# A nanobody on the strand and helix of ribosomal protein S24e

The surface this nanobody covers on 30S ribosomal protein S24e consists of a strand near the start of the chain and a neighbouring helix, with hydrophobic side chains among charged ones. Every structure and outcome here comes from computation, and none has been measured.

Target sequence: MWGEKMEIIIQEEKYNPFLKRKELKILAKHENEPTPSKEMIKNFLREKFGVDDSQIEIDFILSRVGLPESFIKAKIYDEKREVKKVEAQPTQSGEGAKQ

Starting nanobody: QVQLVESGGGLAQAGGSLRLSCAASGRTSSRFSGAWFRQPPGKEREFVAAGPSTGSGTYYADSVKGRFTISRDNAKNTVYLQMNSLKPEDTAVYYCAALFLEPGSYDRFGLYWGQGTQVTVSS

Residues are numbered sequentially along each chain, not by an antibody scheme. Mutations are always in the nanobody, and each trial is compared with the reference, the best design up to that point.

At the start, the nanobody's CDR3 loop pairs backbone to backbone with the target's Met6, Ile8 and Ile10, and lays side chains against target Phe44, Glu47 and Lys48 in the helix. Framework residues Phe37 and Trp113 rest on the target's Met40.

## CDR2 and the paired strand

What do A50Y and S53K do in CDR2? The pair is predicted to impair binding and is dropped. Ala50 only grazes target Asn43 and Arg46, and Ser53 grazes target Glu47. The variant has no reliable pose, so crowding of the helix by the larger side chains is only a guess.

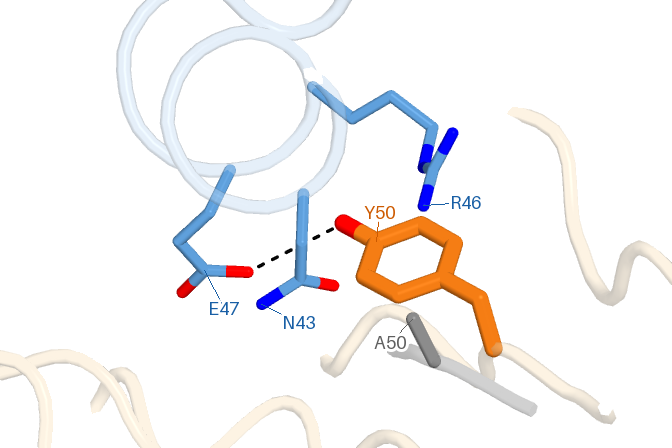
A50Y beside target Asn43, Arg46 and Glu47, with the old side chain gray, the new one orange and target residues blue. In every panel, a dashed line is a polar contact in that particular model; the description keeps to bonds found in a majority of the models.

How do Y59T, L111F and Y112S fare together? The modelled interaction gets much weaker, and the starting design stays the reference. Tyr59 in CDR2 lies against target Arg46, while in CDR3 Leu111 covers target Met6 and Ile8 and Tyr112 meets target Lys5. All these contacts are disturbed at once, and without a dependable pose the blame cannot be divided.

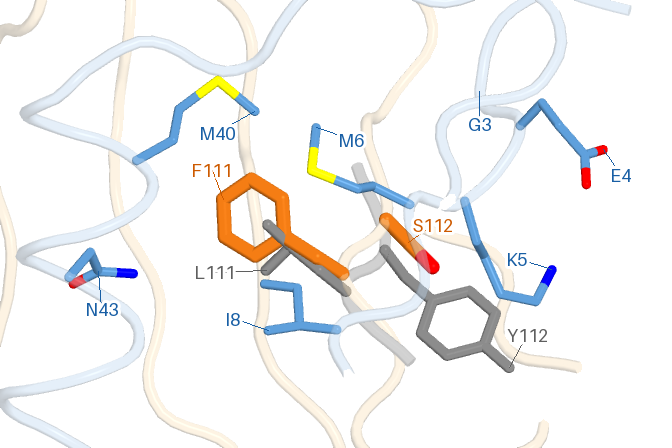
L111F and Y112S near target Lys5, Met6, Ile8 and Met40.

What follows from T54R, D107N and R108K? They are predicted to improve binding and give a new reference. Thr54 hardly reaches the target, whereas Arg54 hydrogen-bonds to the backbone of target Lys48. Asn107 keeps the pairing with target Ile10 and adds a hydrogen bond to that backbone. Lys108 still touches target Ile9, but in this model lacks the arginine's salt bridge to target Glu7. The added bonds may outweigh that loss.

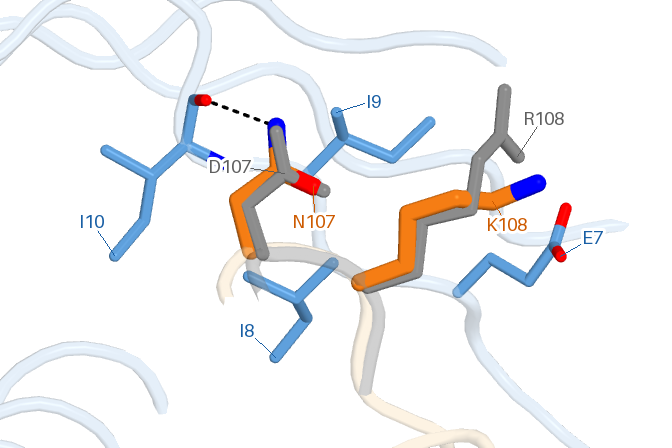
D107N and R108K along target Glu7, Ile8, Ile9 and Ile10.

What about S33A, L101P and F109K? This set is predicted to be severely damaging and is discarded. In the reference, Ser33 in CDR1 bonds to target Glu47, Leu101 has no consistent partner, and Phe109 sits among target Ile10, Phe44 and Lys48. No credible pose emerges. A lysine may be poorly accommodated among those side chains, or proline may distort CDR3.

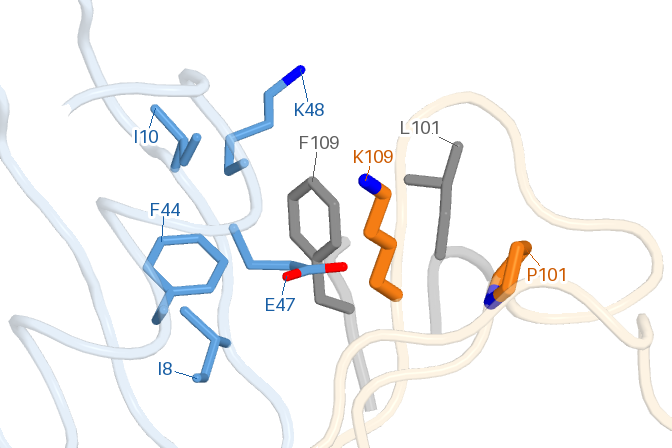
F109K and L101P laid onto the reference's pose, near target Ile8, Ile10, Phe44, Glu47 and Lys48.

How does CDR3 respond to G110Y and L111Y? The modelled interaction gets stronger, and both tyrosines are carried forward. Gly110 just brushes target Met6, but Tyr110 lies on target Lys5 and Glu7. Tyr111 keeps the leucine's contacts with target Met6 and Ile8 and extends to the helix, packing against target Met40 and Asn43. It also hydrogen-bonds to Asn43 and the Met40 backbone, so a ring with a polar tip links strand and helix.

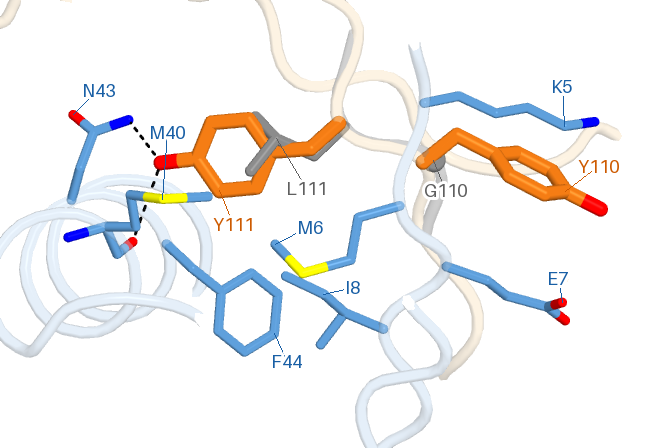
L111Y and G110Y among target Lys5, Met6, Glu7, Ile8, Met40 and Asn43.

## The face of the helix

What does A35R do in CDR1? It is predicted to impair binding and is not kept. Ala35 scarcely touches target Asn43, while arginine packs there and forms a salt bridge with target Glu47. However, nanobody Ser33, Tyr59 and Tyr106 lose contacts with target Glu47, Asp53 and Lys48, respectively. Fitting in the long side chain may cost more than the salt bridge returns.

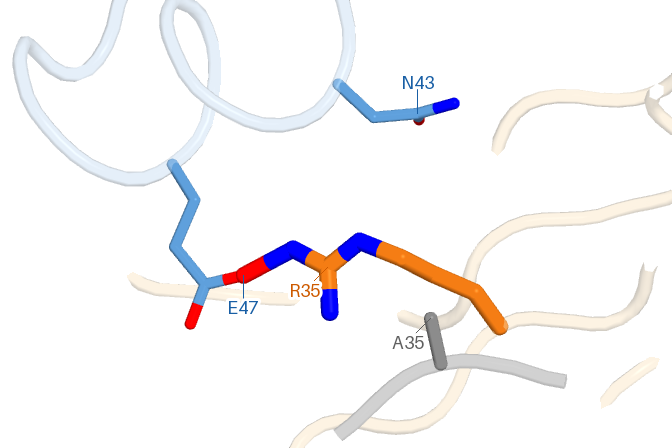
A35R next to target Asn43 and Glu47.

What happens with L99E in CDR3? The modelled interaction becomes far weaker, so leucine stays. Glutamate retains the packing on target Phe44 and Glu47 and adds a bond to the target's Lys48 backbone, although nanobody Tyr111 loses its bond to the target's Met40 backbone. The likely cost is a negative charge confined between an aromatic ring and another acid.

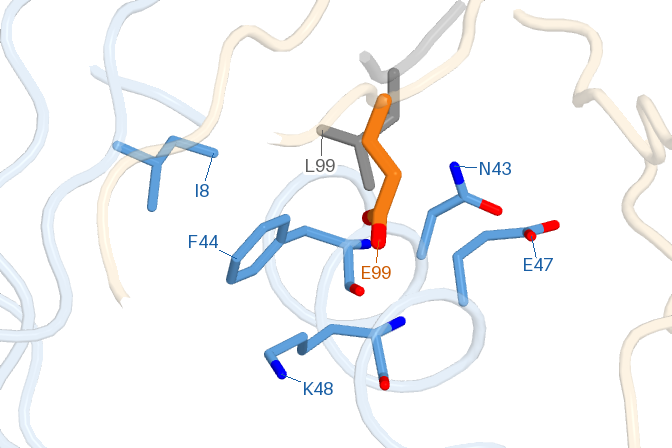
L99E near target Ile8, Asn43, Phe44, Glu47 and Lys48.

What is the effect of Y111L alone? This reversion is predicted to be damaging, and tyrosine is retained. Leucine preserves the backbone pairing with target Met6, but the side-chain packing and the bonds to target Met40 and Asn43 disappear. Since Tyr110 is unchanged, the trial isolates the value of Tyr111.

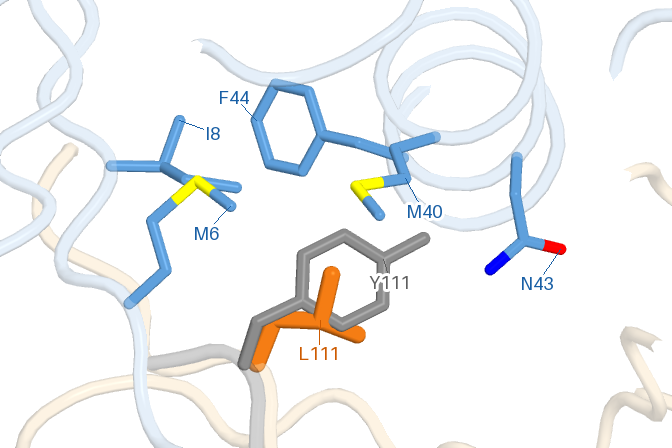
Y111L facing target Met6, Ile8, Met40, Asn43 and Phe44.

## Around the target's Phe44 and Lys48

How do F32Y, S33A and F109Y perform? They are predicted to be advantageous and enter the reference. Position 32 makes no stable contact either way, and Ala33 rests on target Glu47 as serine does. Tyr109 repeats the phenylalanine's pairing with target Ile8 and packing on target Phe44 and Lys48. The contacts do not explain the gain.

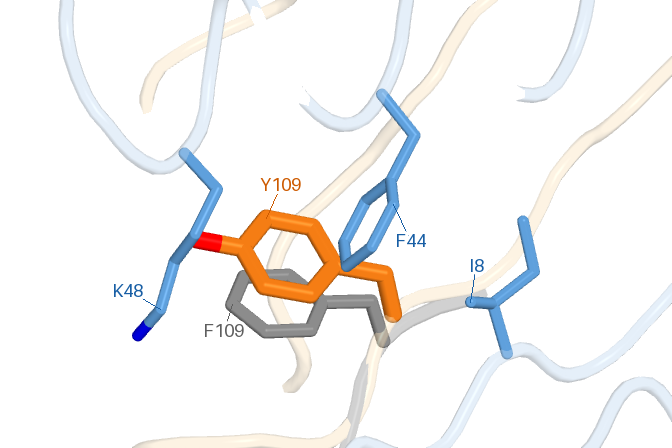
F109Y beside target Ile8, Phe44 and Lys48.

What comes of Y109A? It is predicted to improve binding and becomes the reference. Alanine gives up target Lys48 but keeps the Ile8 pairing and Phe44 contact. Meanwhile, nanobody Leu101 settles on target Phe44 and Glu47, and framework Arg45 forms a salt bridge with target Glu33. Removing the ring apparently makes room for Leu101 against the helix.

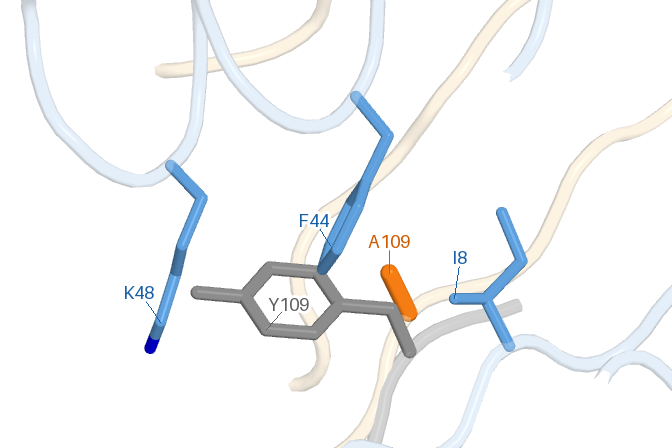
Y109A beside target Ile8, Phe44 and Lys48.

What do S30G, P52S and A109Y do together? The modelled interaction gets weaker, and the reference stands. Position 30 stays out of steady contact, and Ser52 grazes target Glu47. Tyr109 regains target Lys48, but Leu101 loses its packing on target Phe44 and Glu47, and Arg54 its bond to the Lys48 backbone. The preceding trial makes the ring the likeliest cause.

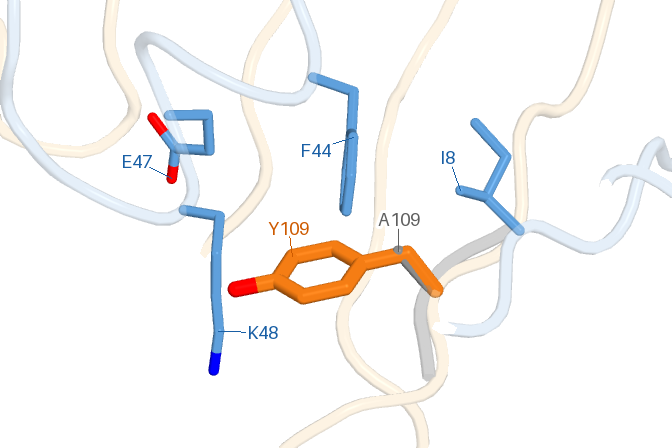
A109Y with target Ile8, Phe44, Glu47 and Lys48.

And P52S by itself? It is predicted to be tolerated, with no clear change, so the reference keeps proline. Ser52 comes just within reach of target Glu47, and nanobody Ser53 gains hydrogen bonds to that residue, without evident benefit. This supports placing the preceding loss on the other mutations.

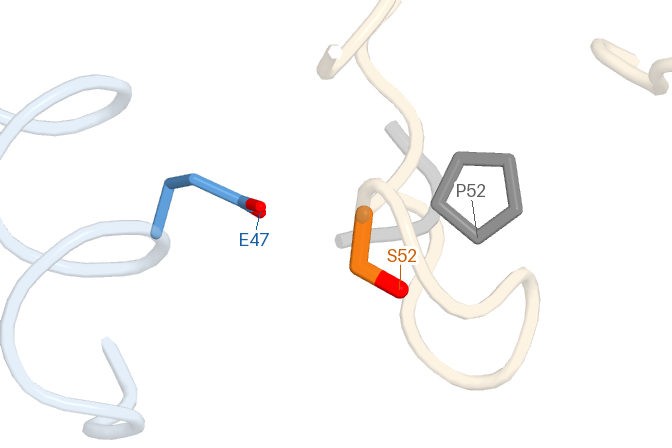
P52S near target Glu47.

What results from S53A, Y106P and A109W? The combination is predicted to impair binding greatly and is set aside. Ala53, like serine, has little contact. Pro106 keeps the backbone bond to target Lys48, but loses the tyrosine's packing there and its hold on target Glu13. Trp109 reaches target Lys48 while Leu101 comes off the helix, again suggesting competition for space. Either CDR3 change could account for the loss.

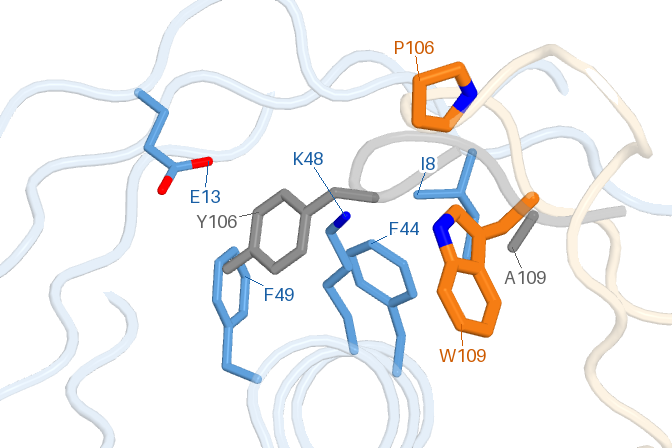
A109W and Y106P near target Ile8, Glu13, Phe44 and Lys48.

How does L99Y fare? It is predicted to be strongly damaging and is rejected. Tyrosine leaves target Glu47 and reaches target Met6, Ile8, Met40 and Asn43, the patch that nanobody Tyr111 occupies. It bonds to the Met40 backbone as Tyr111 loses that bond, and Tyr110 loses its bond to target Glu7. The ring seems to intrude on an already filled site.

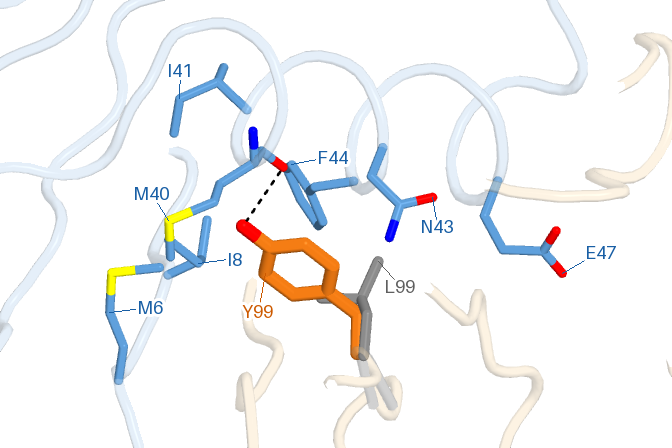
L99Y among target Met6, Ile8, Met40, Asn43, Phe44 and Glu47.

## Polar contacts across strand and helix

What do R31Y, R54Y and Y106F bring? The modelled interaction gets much weaker, and none is adopted. Tyr31 in CDR1 replaces a salt bridge to target Glu47 with a hydrogen bond and packing. Tyr54 loses the arginine's bonds to the backbone of target Glu47 and Lys48. Phe106, lacking a hydroxyl, no longer holds target Glu13 or packs on Lys48. These losses probably add up.

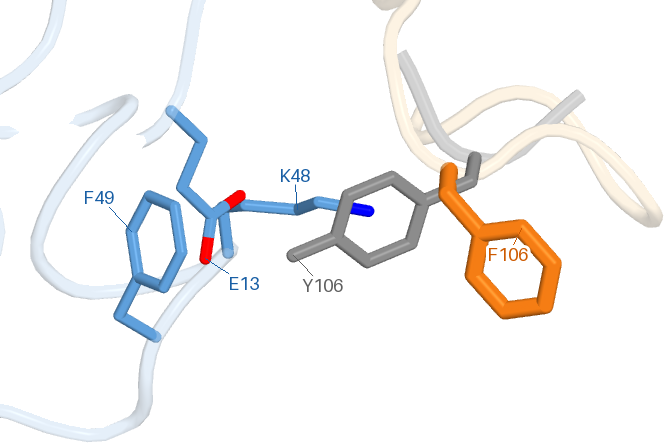
Y106F near target Glu13, Lys48 and Phe49.

What about A33G, Y110D and Y111F? They are predicted to impair binding severely, leaving the reference unchanged. Gly33 loses most of its contact with target Glu47. Asp110 trades the hydrogen bond and packing at target Glu7 for a salt bridge with target Lys5. Phe111 still touches target Met6 and Met40 but has no hydroxyl to bond to the helix, a plausible part of the loss.

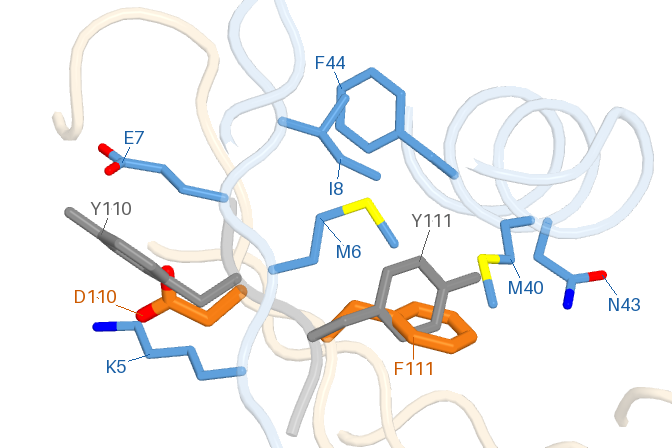
Y111F and Y110D near target Lys5, Met6, Glu7, Met40 and Asn43.

How does the design respond to Y106T, Y110P and Y111F? This trio is predicted to be highly damaging and is dropped. It removes the tyrosines that bond to target Glu13, Glu7 and Asn43, and proline may also disturb the paired strand. With no trustworthy pose, these explanations remain tentative.

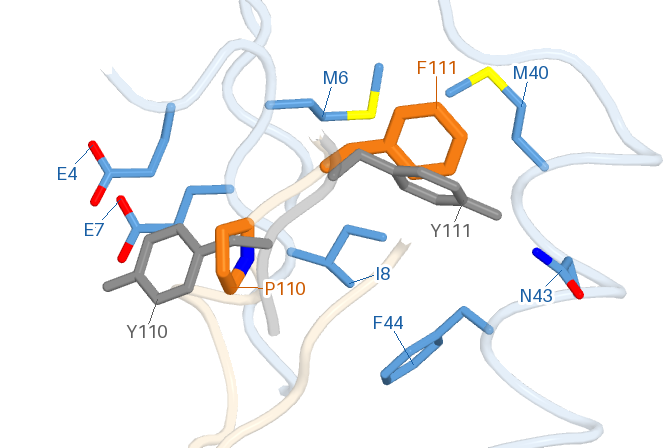
Y111F and Y110P laid onto the reference's pose, near target Met6, Glu7, Met40 and Asn43.

What follows from S53T, R54H and Y111R? The modelled interaction gets weaker, so the reference holds. Thr53 gains packing on target Arg46, while His54 bonds to target Glu47 but no longer to Lys48. Arg111 exchanges the tyrosine's hydrogen bonds to the helix for a salt bridge with target Glu33, which nanobody Arg45 loses. The pose also shifts, making individual effects hard to separate.

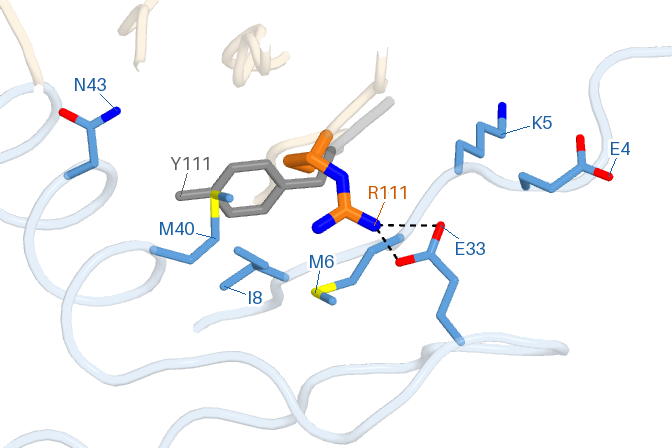
Y111R near target Met6, Glu33, Met40 and Asn43.

What does G34T do in CDR1? It is predicted to be tolerated, with about the same outcome, and is not carried forward. Glycine and threonine both only skim target Asn43, so the added side chain seems to offer little.

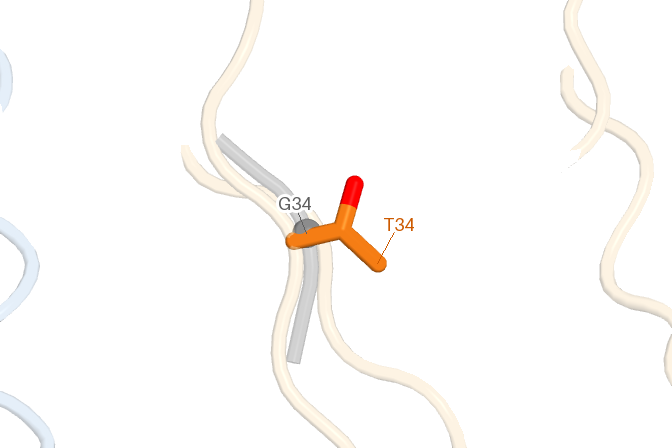
G34T, with no target residue close enough to be drawn.

## The whole interface

The best design overall is the reference established by Y109A. It carries F32Y, S33A, T54R, D107N, R108K, F109A, G110Y and L111Y, has a confidently modelled interface, and is predicted to bind far better than the starting nanobody.

Its sequence: QVQLVESGGGLAQAGGSLRLSCAASGRTSSRYAGAWFRQPPGKEREFVAAGPSRGSGTYYADSVKGRFTISRDNAKNTVYLQMNSLKPEDTAVYYCAALFLEPGSYNKAYYYWGQGTQVTVSS

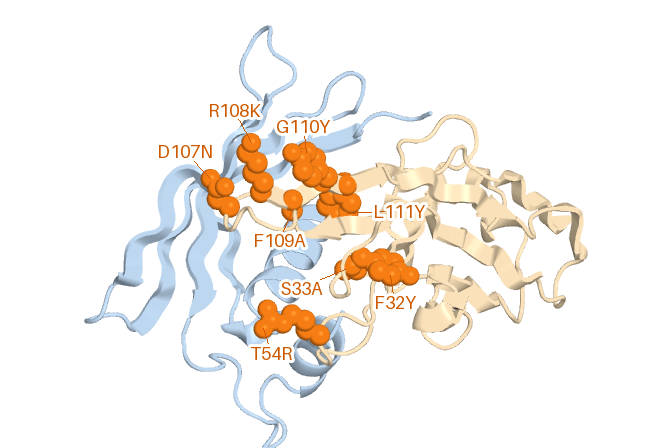
The whole final complex, with the target pale blue, the nanobody pale orange and side chains that differ from the start as orange spheres.

The predictions favor a CDR3 whose positions 107, 109 and 111 pair with the backbone of target Ile10, Ile8 and Met6. Single mutations support tyrosine at 111 to link strand and helix, leucine at 99 against target Phe44, and a small residue at 109, which seems to leave room for Leu101.

Less certainly, because they change only in groups, the predictions favor hydrogen-bonding tyrosines at 106 and 110 for target Glu13 and Glu7, and arginines at 31 and 54 around target Glu47 and Lys48. They disfavor an acid or a bulky ring at 99, a large ring at 109, and arginine at 35. On this surface, a new contact tends to be a poor trade when it displaces those of neighbouring residues.